Side-chain changes in a minibinder against a DUF2795 domain-containing protein

A lone tryptophan marks the binding site on this DUF2795 domain-containing protein, in a helical stretch that it shares with phenylalanines, a methionine and a few polar residues. The binder was a 73-residue minibinder with three helices. All structures and outcomes described here were computed, and none has been verified by measurement.

Target sequence: MTITLDRKSPESATPPGFRRCLDMSVADLETCLDGISYPASKHDLVCQARRNEAKPDVLAFLHLLPENKYPQFHDIAFMAWSFLLV

Starting binder: NPKKYLAIYLYLLIKEKIKEKGVFDKSIESMLDFAAMVLLRGAERPSVSAKKIISVAKKFYFFLLRFVKEKLQ

Predicted complex (target, then binder):
């Protein structure tokens, strides 16, 4: 991990996903989960998003979520928001 | 990389404080892994300040506390 060989230090180590992290917004996520019932499992989220024809990047984000029961949309929105902001 | 050390420190601090609550199962551990990913990802981005990383880490801590409190009931 050291700073020496770490691809994280200079711009030359910019991974393809840094600028190209998920192409989605919290609003896209909200639309793609329209019709879901809470609390929702990770599988429930993925299934609903597929039914709403979610973009691949939305589905990729949902697959990153920990296995859990998500009580409300704002819980998923927080995780998405934090992921997209940083 | 100072931001990277900050992100690791904050992750470990959150983990320690959550473990002190007495419930630390696979679900909580997975949420912490997600938090670590977010903080380290932020550390890689030039546009994300150290102050933002601290703010996000603090918000994650309170977010995780909610899941922990659910399990203590």
């Amino acid at each position: 991990m050291t700073i020496t060989l770490d691809r994280k230090s200079p711009e030359s180590a910019t991974p393809p996903g840094f600028r190209r992290c998920l192409d989605m917004s919290v609003a896209d996520l909200e639309t793609c989960l329209d019709g879901i019932s809470y609390p929702a499992s990770k599988h429930d989220l993925v299934c609903q998003a597929r039914r709403n024809e979610a973009k691949p990047d939305v589905l990729a984000f949902l697959h990153l979520l920990p296995e859990n029961k998500y009580p409300q949309f704002h819980d998923i929105a927080f995780m998405a928001w934090s992921f997209l902001l940083v | 990389n100072p931001k990277k050390y900050l992100a690791i420190y904050l992750y470990l601090l959150i983990k320690e404080k959550i473990k002190e609550k007495g419930v630390f199962d696979k679900s909580i551990e997975s949420m912490l892994d997600f938090a670590a990913m977010v903080l380290l990802r932020g550390a890689e981005r030039p546009s994300v300040s150290a102050k933002k990383i601290i703010s996000v880490a603090k918000k994650f801590y309170f977010f995780l506390l909610r899941f922990v409190k659910e399990k203590l009931q």

Each variant was made from the template, the best design at that point, and compared with it. Mutations always refer to the binder.

The modeled complex suggested that M31L/V48I/F67T loosened binding. In helix 2, Leu31 kept the methionine's contact with target Pro66 but lost target Met79. In helix 3, Phe67 had rested against target Asn68 and Pro71, whereas threonine only grazed the asparagine. Loop position 48 brushed target Leu85 either way. Thinner packing may explain the loss, though no single mutation could be blamed.

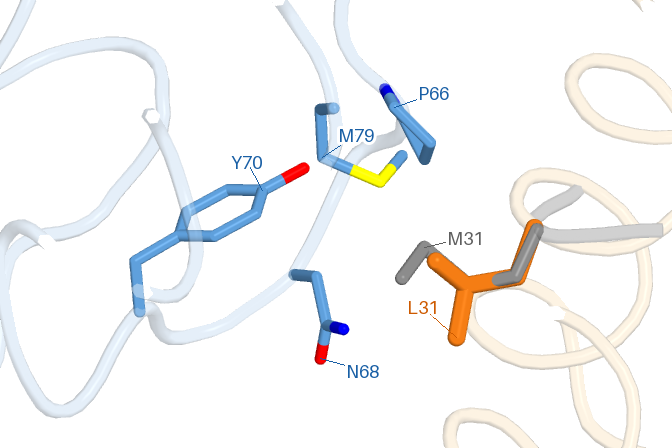
M31L near target Pro66, Asn68, Tyr70 and Met79, with the old side chain gray, the new one orange and target residues blue. Throughout, dashed lines are the polar contacts of just the one model drawn; the text follows the consensus of the predictions, so the two can differ.

The predicted effect of E44K on target engagement was negligible. Neither glutamate nor lysine at this helix 2 position made a lasting contact, so the charge reversal apparently had little to act on.

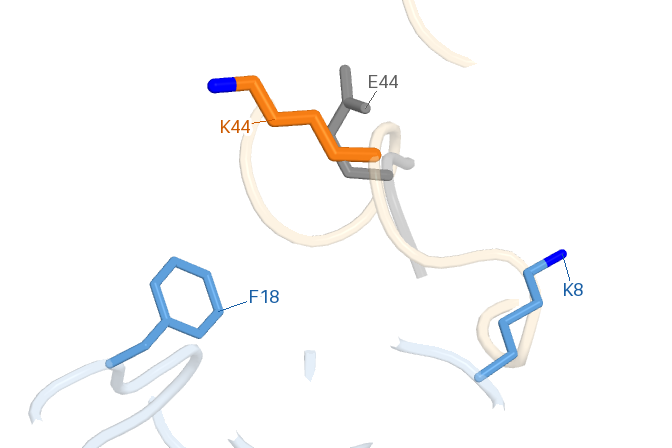
E44K with target Lys8 and Phe18.

With M37L in place, the binder was expected to bind as before. Met37, in helix 2, had leaned on target Phe83, while leucine met target Pro15 and Phe18. One hydrophobic contact seemed to substitute for another.

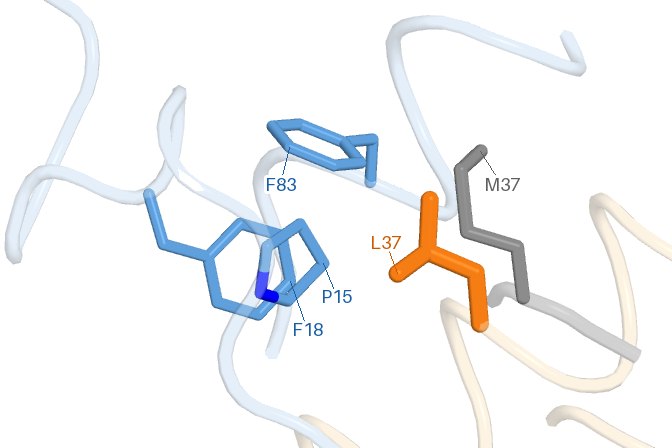
M37L with target Pro15, Phe18 and Phe83.

The model suggested that K4L did not change binding. Position 4 lay in helix 1, where neither side chain steadily touched the target.

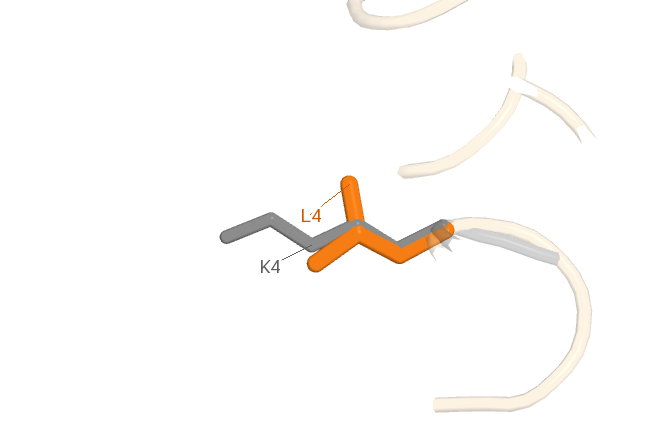
K4L, with the old binder laid onto the new pose and no target residue close enough to draw.

The effect of F63Q was a large drop in predicted engagement. The helix 3 phenylalanine had lain across target Asp75, Phe78 and Met79, and glutamine kept only Phe78. A polar amide was probably a poor replacement for a broad ring on this largely nonpolar surface. The starting design remained the template.

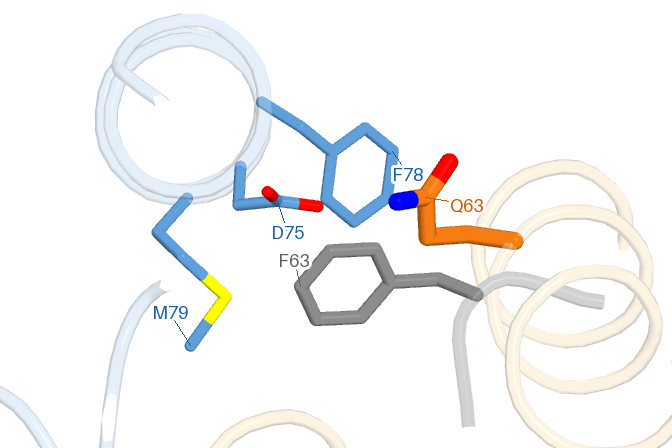
F63Q with target Asp75, Phe78 and Met79.

Once F67K was introduced, the binder was predicted to bind far more tightly. Lysine gave up the ring's packing against target Asn68 and Pro71 and formed a salt bridge with target Asp75, a likely source of the gain. Helix 2 also adjusted: binder Ser30 gained a hydrogen bond to target Asn68, and binder Met37 and Arg41 reached target Phe18, although binder Met31 lost its packing and Phe34 left target Phe83. This variant became the template.

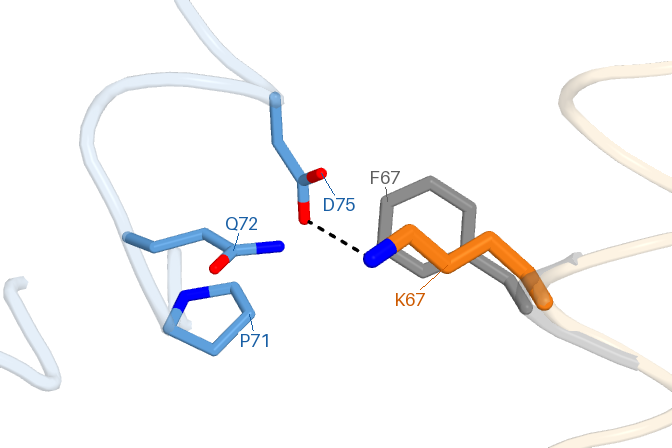
F67K with target Pro71, Gln72 and Asp75, the old binder laid onto the new pose.

The modeled complex indicated that N1S left binding about the same. The binder's first residue had no stable contact in either form. A salt bridge appeared between binder Glu44 and target Arg19 without evident benefit, and the template stayed as it was.

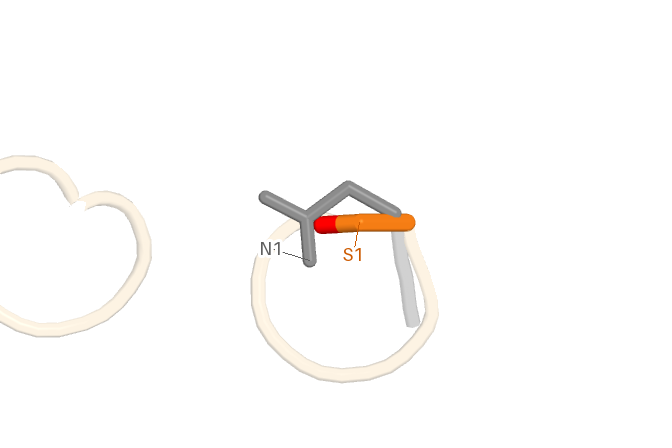
N1S, with no target residue close enough to draw.

The predicted effect of E44W/K59E/F60W was improved engagement. In helix 3, Trp60 kept the phenylalanine's contacts with target Phe78 and Ser82, added Met79 and hydrogen-bonded to the serine. An indole offers both a wider face and an NH donor, which may suit this mixed patch. Binder Trp44 lay against target Arg19, where glutamate had only skimmed target Phe18, and position 59 stayed on target Phe78 and Trp81. Binder Phe34 also picked up target Leu64 and Phe83. The credit could not be divided, and all three mutations were carried forward.

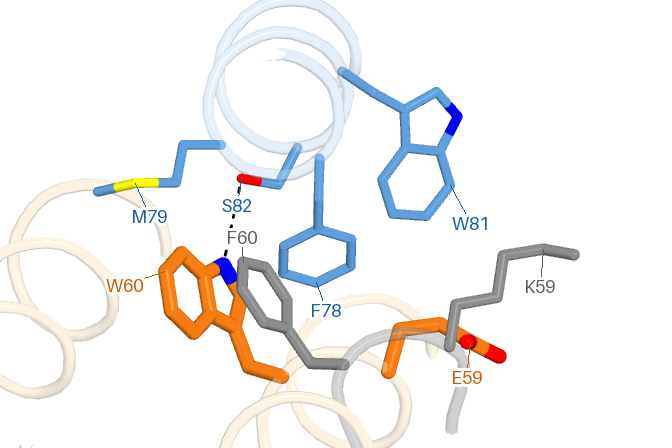
F60W and K59E with target Phe78, Met79, Trp81 and Ser82.

With K67R, the binder was expected to hold the target as before. Arginine preserved the salt bridge to target Asp75, suggesting that positive charge mattered more than the shape of the group carrying it. The template kept lysine.

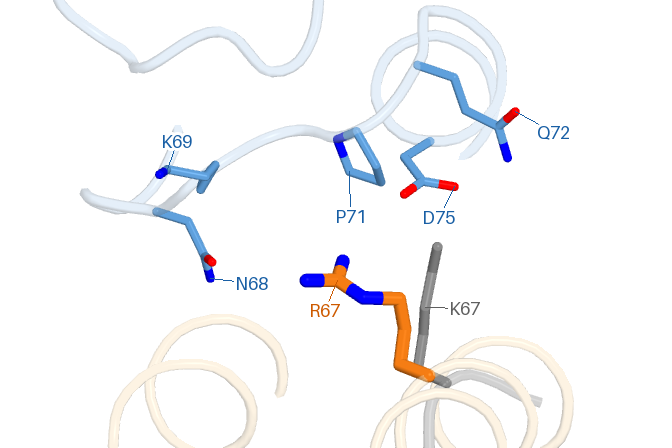
K67R with target Asn68, Pro71, Gln72 and Asp75.

The model suggested that E59D made no real difference to binding. The shorter aspartate still reached target Phe78 and Trp81, so the extra methylene appeared dispensable. The mutation was not retained.

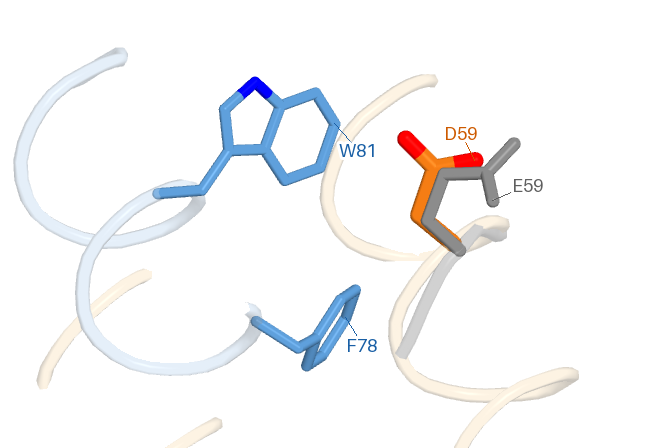
E59D with target Phe78 and Trp81.

The effect of F34N was a severe reduction in predicted engagement. From helix 2, Phe34 had nestled among target Phe61, Leu64, Leu65, Pro66, Met79 and Phe83. The variant could not be placed reliably on the target, so its contacts were unknown, but a small polar amide would be expected to fill this hydrophobic pocket poorly.

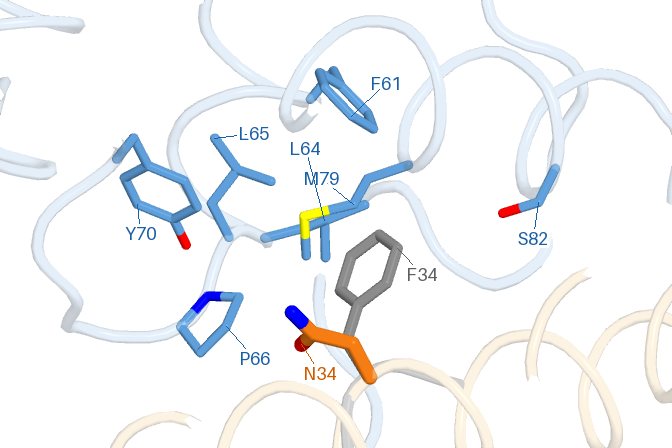
F34N laid onto the earlier design's pose, with target Phe61, Leu64, Leu65, Pro66 and Met79.

Once G42P/E59L/F63L was introduced, the binder was predicted to bind far more loosely. Pro42 lost the glycine's faint touch on target Val86, Leu59 stayed on target Phe78 and Trp81, and Leu63 kept target Phe78 but lost Asp75. The binder shifted as a whole, forming some new contacts while losing others, including its Ser30 hydrogen bond to target Asn68. Proline may have strained helix 2, and removing the ring at 63 echoed F63Q, but these causes could not be separated.

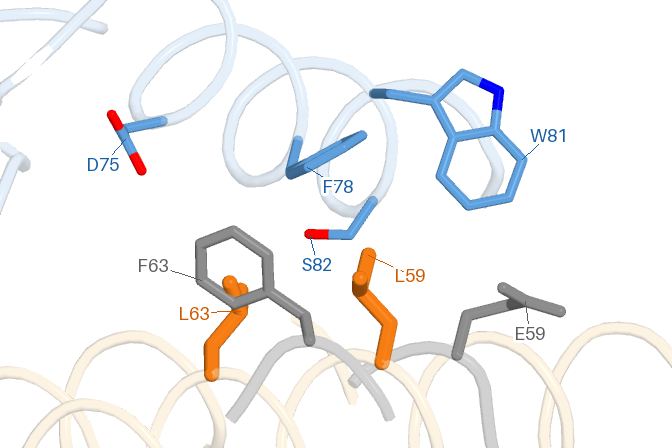
E59L and F63L with target Asp75, Phe78, Trp81 and Ser82.

The modeled complex suggested that S27Y/L40M/V48F did not alter binding. In helix 2, Ser27 had hydrogen-bonded to target Asn68; tyrosine instead lay along target Asn68, Tyr70 and Pro71 and hydrogen-bonded to Asp75. Met40 lost the leucine's contact with target Ile3, and position 48 remained on target Val86. Binder Ser30 lost its hydrogen bond and Phe34 some of its packing, so gains and losses may have canceled. None of these mutations was kept.

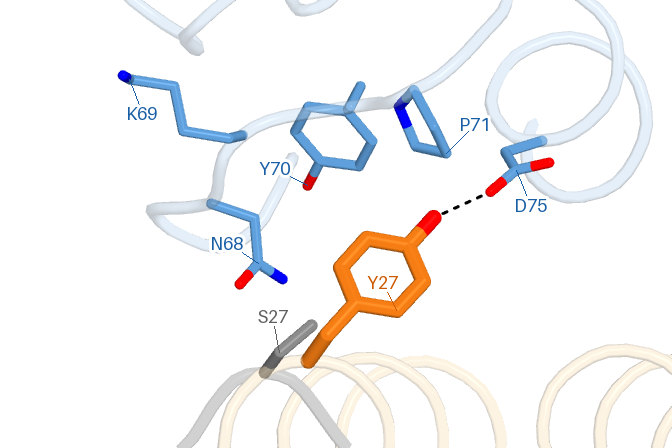
S27Y with target Asn68, Tyr70, Pro71 and Asp75.

The predicted effect of N1S/V56I/E59K was stronger engagement. In helix 3, Val56 had only brushed target Ser82, Leu85 and Val86, whereas the larger isoleucine settled against Leu85, as did binder Lys52. Ser1 made no stable contact, and Lys59 kept the packing on target Phe78 and Trp81. Since N1S alone had been neutral, better coverage of target Leu85 was a plausible explanation, though the charge change at 59 may also have contributed. This variant became the template.

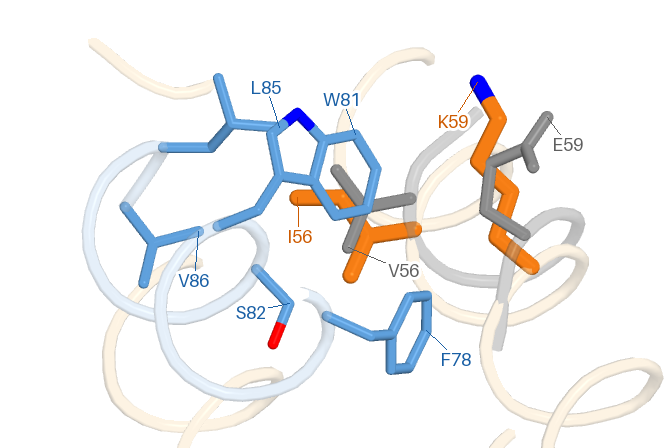
E59K and V56I with target Phe78, Trp81, Ser82, Leu85 and Val86.

With F34R/M37E/R41K, the binder was expected to bind much more weakly, and no dependable arrangement on the target emerged. In the template, Phe34 filled its pocket, while Met37 and Arg41 both lay against target Phe18 and Phe83. The arginine also touched target Val86 and hydrogen-bonded to the backbone of target Arg20. Putting charges on this nonpolar face of helix 2 was probably costly, and lysine may not have replaced the flat guanidinium group.

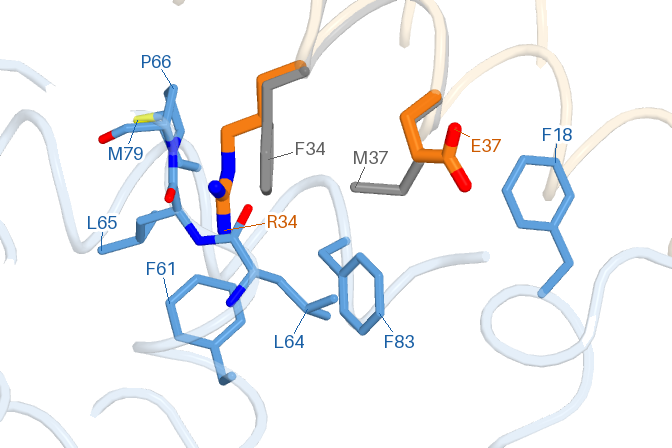
F34R and M37E laid onto the earlier design's pose, with target Phe18, Phe61, Leu64, Met79 and Phe83.

The model suggested that S30I/R41F/W60L greatly loosened binding, again leaving the binder's placement uncertain. Besides packing, each original residue had made a hydrogen bond: Ser30 to target Asn68, Arg41 to the backbone of target Arg20, and Trp60 to target Ser82. None of the new side chains could form such bonds, though which loss mattered most was unresolved.

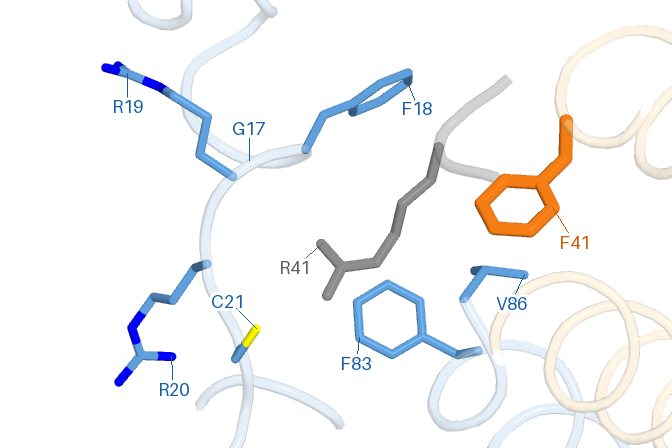
R41F laid onto the earlier design's pose, with target Phe18, Arg20, Phe83 and Val86.

The predicted engagement of S30G/L32V/W44Q was comparable to that of the template, which was retained. Gly30 lost the hydrogen bond to target Asn68 and most of the contact with target Pro66. Gln44 lost the packing that tryptophan had by then made on target Ala13 and Pro15, and position 32 had no lasting contact in either form. The lost helix 2 contacts therefore seemed peripheral.

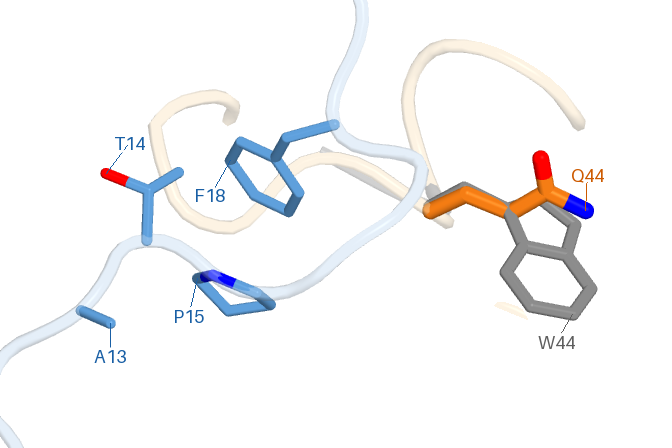
W44Q with target Ala13, Thr14, Pro15 and Phe18.

Once F34M was introduced, the binder was predicted to bind more loosely. Methionine still reached target Phe61, Pro66 and Met79, but not Leu64, Leu65 or Phe83. The penalty was milder than with asparagine, suggesting that hydrophobicity met part of the pocket's needs and that the ring's bulk and shape supplied the rest.

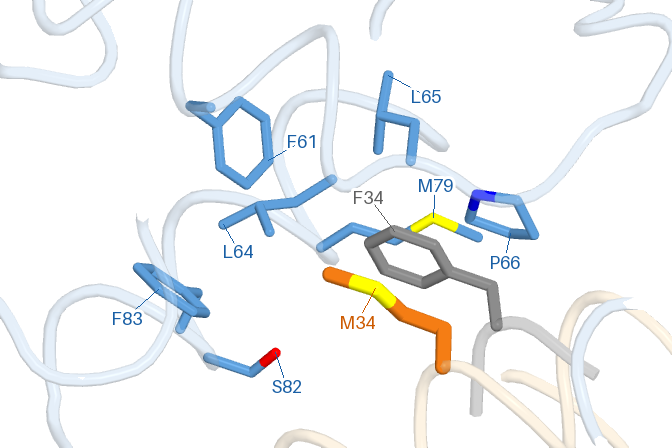
F34M with target Phe61, Leu64, Leu65, Pro66, Met79 and Phe83.

The best design overall was the template produced by N1S/V56I/E59K, and it was predicted to bind far better than the start. It differed from the start by N1S/E44W/V56I/F60W/F67K, position 59 having returned to lysine.

Final binder: SPKKYLAIYLYLLIKEKIKEKGVFDKSIESMLDFAAMVLLRGAWRPSVSAKKIISIAKKWYFFLLRKVKEKLQ

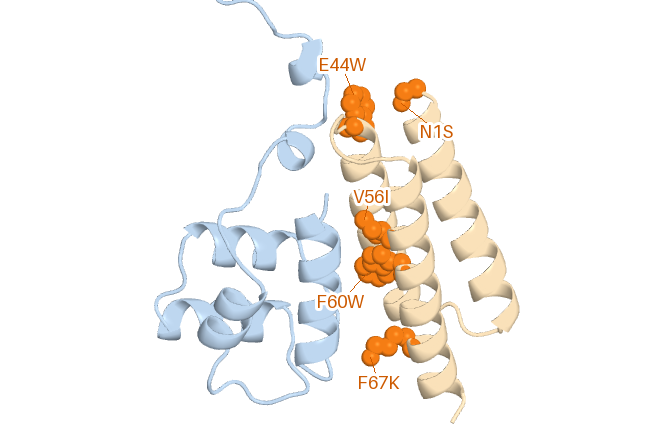
The whole final complex, with the target pale blue, the binder pale orange and side chains that differ from the start as orange spheres.

For this target, the predictions favored an aromatic core on binder helices 2 and 3: phenylalanine at 34 for the pocket around target Phe61 and Met79, and phenylalanine at 63 against target Phe78. Beside it, they favored lysine or arginine at 67 to pair with target Asp75. Binder Trp60 over target Ser82, Ile56 on target Leu85 and Arg41 near the backbone of target Arg20 were also supported, though only by combined mutations. Binder positions 1, 4, 44 and 59 appeared tolerant, and 37 accepted leucine. The predictions argued against polar or slimmer side chains at 34 and 63 and, less directly, against charges on the nonpolar face of helix 2, proline within that helix, or removing several hydrogen-bonding side chains at once.